The target was a bacterial ParB/sulfiredoxin domain-containing protein, possibly a single domain of it, and the binder was a nanobody.

Target sequence: MEQKYQIGTISGKIIWDVEKIQKDISQYVIKEYNTFQLLEENPFYGNEQYAMSTDISIPLIVVELKKGKEKLIDGNHRLFKANKSGHKTIAAHYLSEEEHKKYIVEYDEKLYEKIVEEF

Starting nanobody: QVQLQESGGGLVQAGGSLRLSCAASGRSISNFIMGWYRQAPGKERELVATISSKGKTLYADSVRGRFTIARDNAKNTVYLQMNSLNPEDTAVYYCNAERVFGWVREQPDYWGQGTQVTVSS

Structure prediction before any mutation:
């Protein structure tokens, strides 16, 4: 199943091919994140009942949009469950700005910079 | 789940003003791109104005300088101030909400029911 995650502004969208990231996932370091802080920065809008059925042992995916600005692009349901279940930390694969850009559908540098600034 | 309800439409003479409101419920609009669209009889729905979650705005050329979109996240409401109205602004005006992030397959737009604006000459 092809899975794509997006962020958007009035200038356009950044769309990641998360399925391709998952195929390469072992290449990317795992970092520990504070669960409450990560959820605060990445609010949950999904189905809560479904989220409680997910496997929180599977690391999330976080990308560096630019220096000092990160975004969760996979694992929103697992993060919700971890927070609801009282887990203080959660693991995520981390992709630097250079690393995640190759997974962006139809990458355009000028559009990327504009969206990241506006986001 | 977001529910949108427009209000403030009505009948106004050319040159007049109206302010439309779009009250959102269910979730905070703070992470949404909000917009106003309009549809006149026999025409396709067209964009009027949008405002990003960070307050950046975009206007259709036909309304630039006359209309102002604003958001009040504390009241979970978005507004459209319409000045210098002319008969060509007559339409049903719809509020729209689009999340700024999410899975592509799971990110539908939310729409209000619309409010009628009629500008008489």
């Amino acid at each position: 199943m092809e899975q794509k995650y997006q962020i958007g502004t009035i200038s356009g969208k950044i769309i990641w091919d998360v399925e391709k990231i998952q195929k390469d996932i072992s290449q990317y370091v795992i970092k520990e994140y504070n669960t409450f802080q990560l959820l605060e920065e990445n609010p949950f809008y999904g189905n809560e009942q479904y989220a409680m059925s997910t496997d929180i042992s599977i690391p999330l995916i976080v990308v560096e949009l630019k220096k000092g600005k990160e975004k969760l692009i996979d694992g929103n349901h697992r993060l919700f469950k971890a927070n609801k279940s009282g887990h203080k930390t959660i693991a995520a694969h981390y992709l630097s700005e250079e690393e995640h850009k190759k997974y962006i559908v139809e990458y355009d540098e000028k559009l990327y910079e504009k969206i990241v600034e506006e986001f | 789940q977001v529910q949108l309800q427009e209000s403030g439409g009505g009948l106004v003479q050319a040159g007049g003003s109206l302010r439309l409101s779009c009250a959102a419920s269910g979730r905070s609009i703070s992470n949404f791109i909000m917009g106003w669209y309009r549809q006149a009889p026999g025409k396709e729905r067209e964009l009027v104005a949008t405002i990003s979650s960070k307050g950046k705005t975009l206007y259709a050329d036909s309304v630039r300088g006359r209309f102002t979109i604003a958001r009040d996240n504390a009241k979970n409401t978005v507004y459209l101030q319409m000045n210098s109205l002319n008969p060509e602004d007559t339409a049903v005006y719809y509020c729209n909400a689009e999340r700024v992030f999410g899975w592509v397959r799971e990110q539908p737009d939310y729409w209000g029911q619309g409010t009628q604006v009629t500008v008489s000459s």

The site comprised the target's strand from K4 to T9, nearby I10, K13 and K71, the loop from P43 to Y45, and the terminal E118 and F119. The binder's CDR3 paired with that strand through backbone hydrogen bonds, flanked by CDR1 and CDR2. Numbering ran sequentially along each chain, without an antibody scheme. All structures and binding effects were computed, and none was measured. Each mutant was built on and compared with the template, the best design up to that point.

The first mutant, R to Y at position 27 with I to L at position 51, was predicted to be deleterious. Binder R27 had lain against target Y45, while binder I51 only grazed target I10. The mutant could not be placed reliably, leaving the cause unknown.

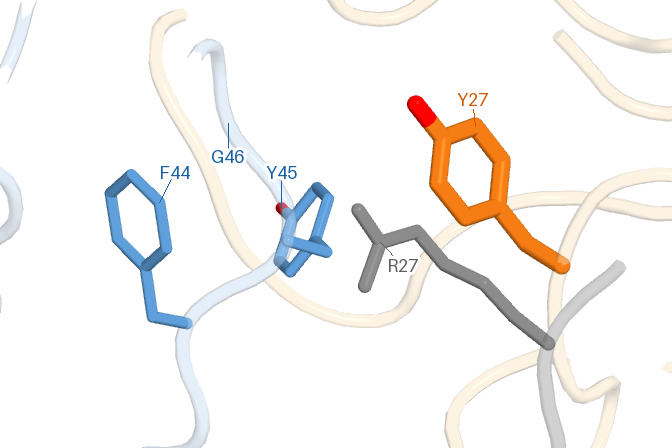
R to Y at position 27 near target F44, Y45 and G46, with old side chains gray, new ones orange and target residues blue. Throughout, dashed lines are the polar contacts of just the one model drawn; the text goes by what most predictions agree on, which may be fewer bonds.

Combining V to I at position 100, G to S at position 102 and W to R at position 103 was predicted to be strongly deleterious. Binder V100 and G102 had bonded to the backbone of target G8 and Q6, and binder W103 had covered a patch including target Y5 and V18. No dependable model emerged to explain the loss.

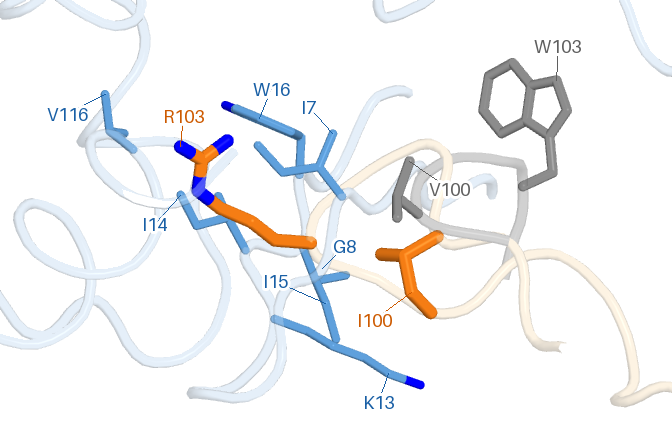
W to R at position 103 and V to I at position 100, overlaid on the template's pose near target I7, G8 and I15.

R to L at position 99, V to I at position 100 and W to R at position 103 were together predicted to be beneficial. Binder L99 still met target Y45, plausibly a good partner for a nonpolar side chain, and binder I100 preserved the contacts with target G8 and F119. Binder R103 gave up most of the tryptophan's packing, and binder Q107 lost its hydrogen bond to target Q6, so the contacts did not readily explain the gain. This mutant became the template.

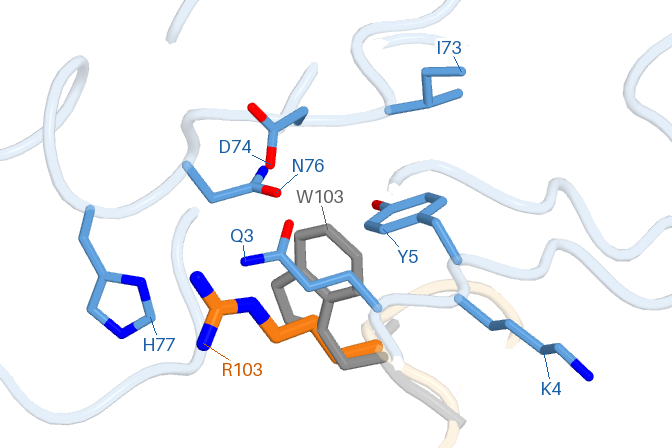
W to R at position 103 near target K4, Y5 and H77.

A strongly deleterious effect was predicted for I to W at position 100 with R to K at position 105. Binder R105 had scarcely reached the target, whereas I100 sat within the strand pairing, where an indole might be hard to accommodate. The mutant's pose was too uncertain to confirm this.

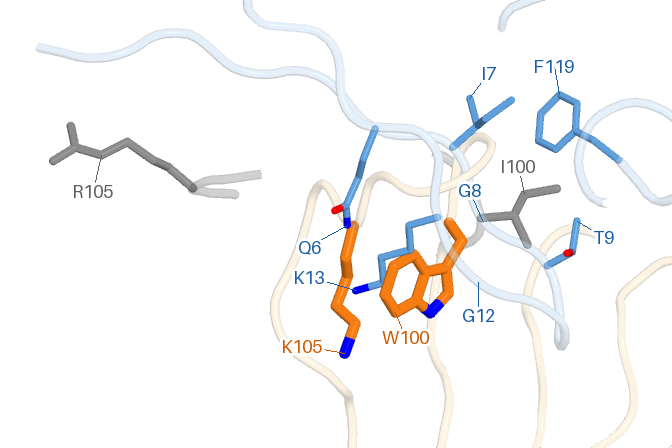
I to W at position 100 and R to K at position 105, overlaid on the template's pose near target G8, T9 and F119.

I to L at position 33 with S to R at position 52 was predicted to be highly deleterious. Binder I33 had rested on target T9, and binder S52 had brushed target I10. Arginine may have crowded this area, but no reliable pose was obtained.

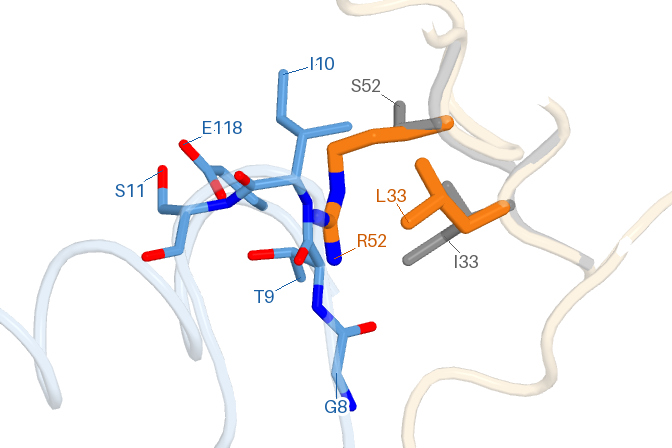
S to R at position 52 and I to L at position 33, overlaid on the template's pose near target T9 and I10.

The mutant carrying I to R at position 33, F to L at position 101 and V to A at position 104 was predicted to be severely deleterious. Binder F101 had nestled among target Y5, Y45, K71 and F119, and binder V104 against target K4 and Q6. Shrinking both while putting a charge beside target T9 probably cost nonpolar packing, although the complex could not be modelled with confidence.

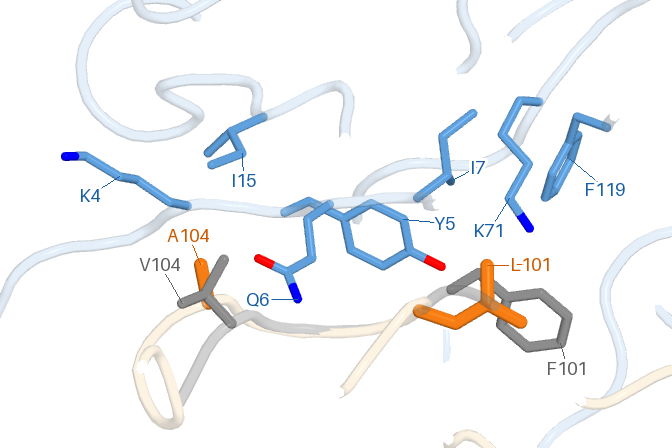
F to L at position 101 and V to A at position 104 near target K4, Y5, K71 and F119.

Pairing R to K at position 27 with E to K at position 98 was predicted to be beneficial. Binder K27 stayed against target Y45 but lacked arginine's hydrogen bond to the backbone of target F44, and binder K98 gave up the salt bridge to target K13. These losses left the improvement unexplained. Both mutations entered the template.

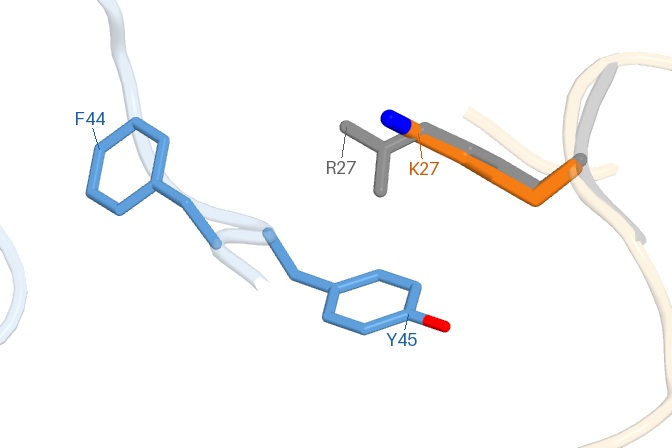
R to K at position 27 beside target F44 and Y45.

I to T at position 33 with I to W at position 100 was predicted to be strongly deleterious. The smaller, polar binder T33 left target T9, while binder W100 kept its backbone bond but lay on target G8 and T9 instead of F119. The binder shifted, its N31 losing a hydrogen bond to target Y45 and its K56 parting from target I10 and E118. Tryptophan may have been too bulky to preserve the fit.

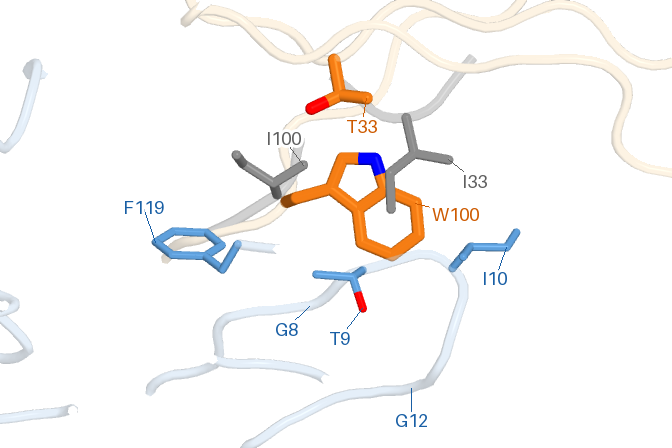
I to W at position 100 and I to T at position 33 near target G8, T9 and F119.

The prediction was neutral for S to I at position 30, T to I at position 50 and Q to D at position 107. Binder I50 turned a glancing contact with target I10 into hydrophobic packing, but binder D107 lost a faint contact with target Q6, and position 30 engaged the target neither before nor after. The template was retained.

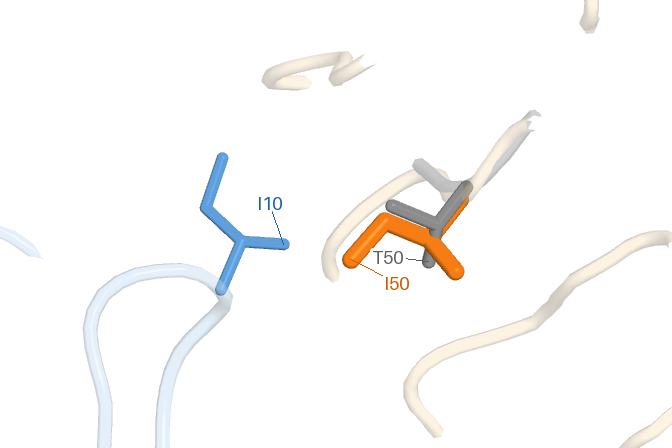
T to I at position 50 beside target I10.

L to T at position 99 with F to Y at position 101 was predicted to be highly deleterious. Binder Y101 kept the ring's contacts, reached target I7 and hydrogen-bonded to the backbone of target P43. However, binder T99, K27 and F32 all lost contact with target Y45, suggesting that covering this aromatic ring mattered more than the added bond.

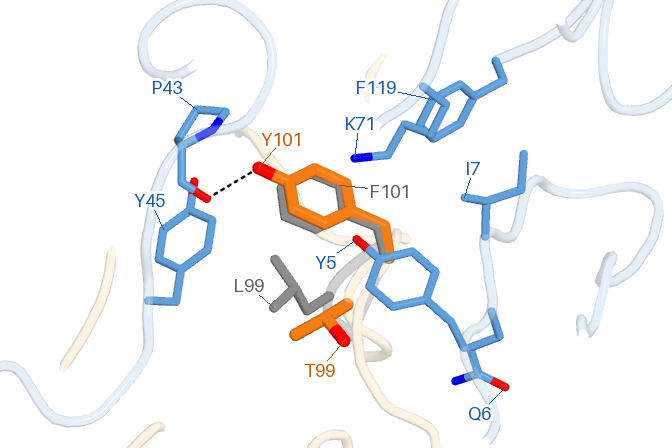
F to Y at position 101 and L to T at position 99 near target Y5, P43 and Y45.

A beneficial effect was predicted for K to R at position 27, G to S at position 102 and R to D at position 105. Binder R27 regained its bond to the backbone of target F44, and binder S102 added a hydrogen bond to target Q6 alongside the backbone pairing. Binder D105 lost a marginal contact with target E2. The added bonds may have outweighed a new approach between binder K54 and the like-charged target K69. This became the template, in which I100, S102 and R103 were tolerated together, unlike in the second mutant.

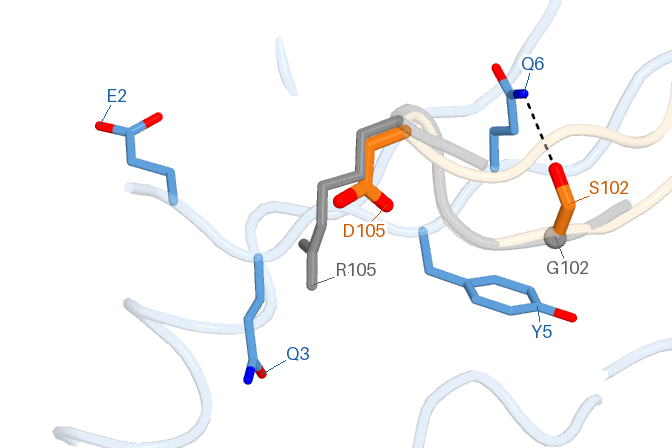
G to S at position 102 and R to D at position 105 near target E2 and Q6.

R to K at position 27, S to P at position 28 and L to F at position 99 were jointly predicted to be severely deleterious. Binder K27 lost its hold on target F44 and Y45, although binder F99 still met Y45 and binder F101 gained target I7 and P43. Since K27 had been tolerated earlier, the rigid proline, which made no steady target contact, or the larger F99 may have disturbed CDR1.

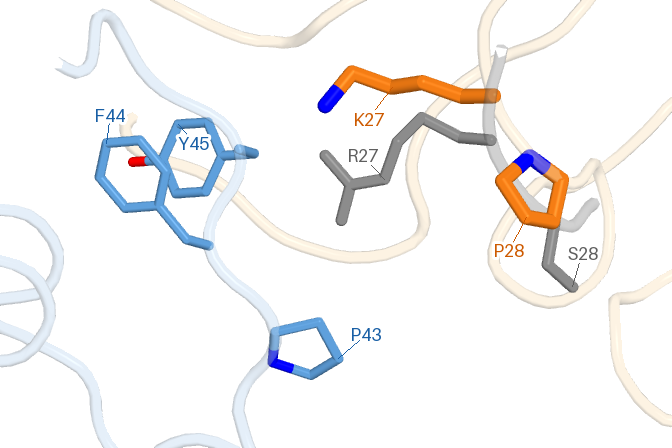
R to K at position 27 and S to P at position 28 near target F44 and Y45.

I to P at position 100, F to Y at position 101 and S to A at position 102 were predicted to be strongly deleterious in combination. Backbone pairing survived, but binder P100 left target F119, and binder A102 lacked the hydroxyl that had bonded to target Q6. Binder Y101 again bonded to target P43 and reached I7, but lost Y45. Backbone bonds alone seemed insufficient.

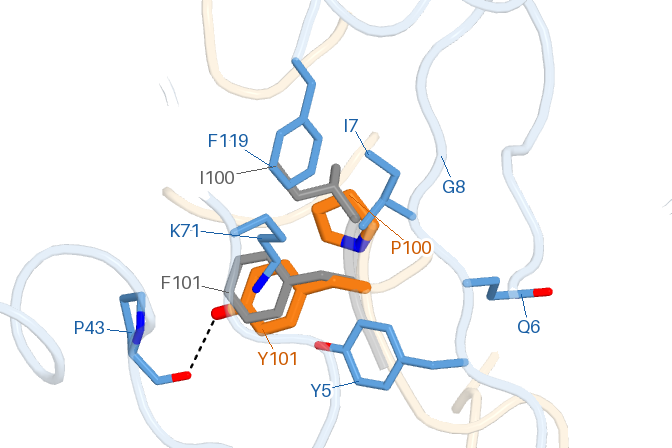
F to Y at position 101 and I to P at position 100 near target G8, P43 and F119.

For R to M at position 27, K to I at position 54 and S to V at position 102, the predicted effect was highly deleterious. The original side chains had hydrogen-bonded to target F44, F119 and Q6, respectively, which the nonpolar replacements could not do. That explanation remained tentative without a trustworthy pose.

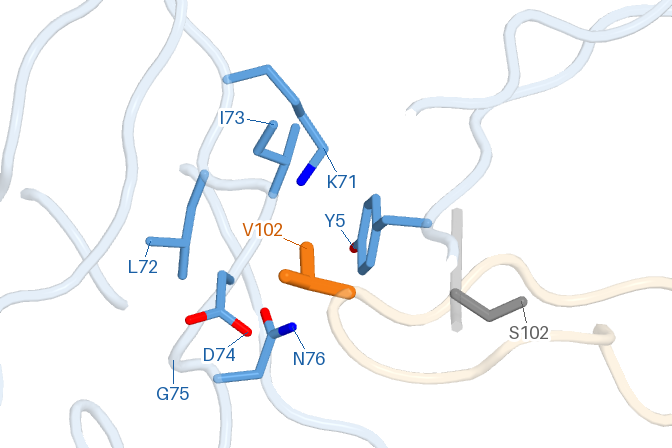
S to V at position 102, overlaid on the template's pose near target Y5, I73 and D74.

The combination of F to L at position 32, I to R at position 100 and V to I at position 104 was predicted to be severely deleterious. Binder R100 retained target G8 and F119, and binder I104 traded target Y5 for I15. Binder L32 and L99 both lost target Y45, and binder R27 its bond to target F44. Loosening around this loop probably outweighed new packing on target I7 and I10.

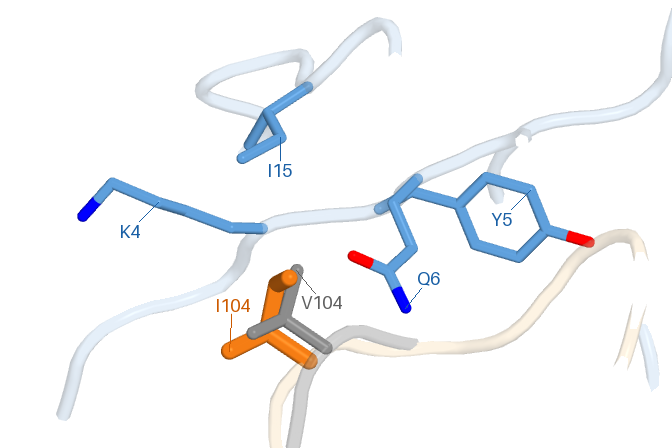
V to I at position 104 near target K4, Y5, Q6 and I15.

T to I at position 50 with Q to D at position 107 was predicted to be beneficial. Binder I50 settled against target I10, and binder D107 kept the hydrogen bond to target Q6 while forming a salt bridge with target K13, although binder K56 lost packing on target E118. The pair had been part of a neutral mutant with I30 on an earlier template, so its value apparently depended on context. Both mutations were kept.

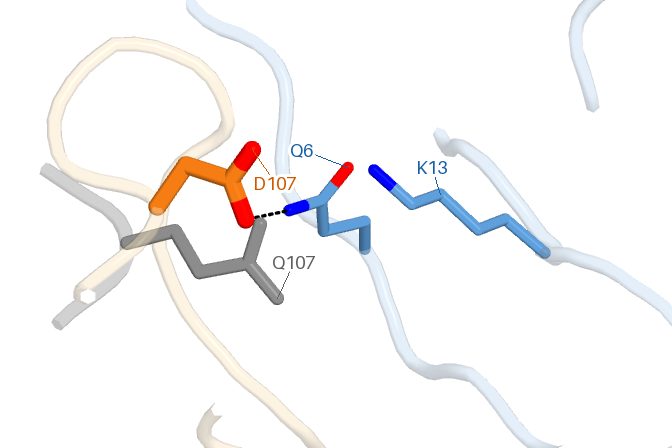
Q to D at position 107 beside target Q6 and K13.

This last mutant was the best overall, with a confidently modelled interface and predicted binding far better than that of the starting nanobody.

Final sequence: QVQLQESGGGLVQAGGSLRLSCAASGRSISNFIMGWYRQAPGKERELVAIISSKGKTLYADSVRGRFTIARDNAKNTVYLQMNSLNPEDTAVYYCNAKLIFSRVDEDPDYWGQGTQVTVSS

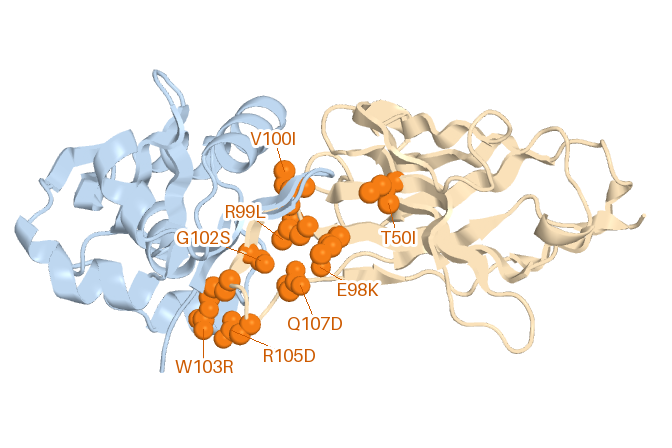
The final complex, with the target pale blue, the binder pale orange and side chains differing from the start as orange spheres.

Overall, the predictions favored a CDR3 paired through binder positions 100, 102 and 104 with the backbone of target G8, Q6 and K4, carrying a branched aliphatic residue at 100, serine at 102 and valine at 104. Binder F101 filled the largely aromatic pocket of target Y5, Y45, K71 and F119, while binder R27, N31, F32 and L99 surrounded target Y45. Isoleucines at binder positions 33 and 50 suited target T9 and I10, and an aspartate at 107 complemented target K13. The predictions disfavored mutants that uncovered target Y45, replaced binder I33 or F101, or put tryptophan, proline or arginine at position 100, although no mutation was tested alone.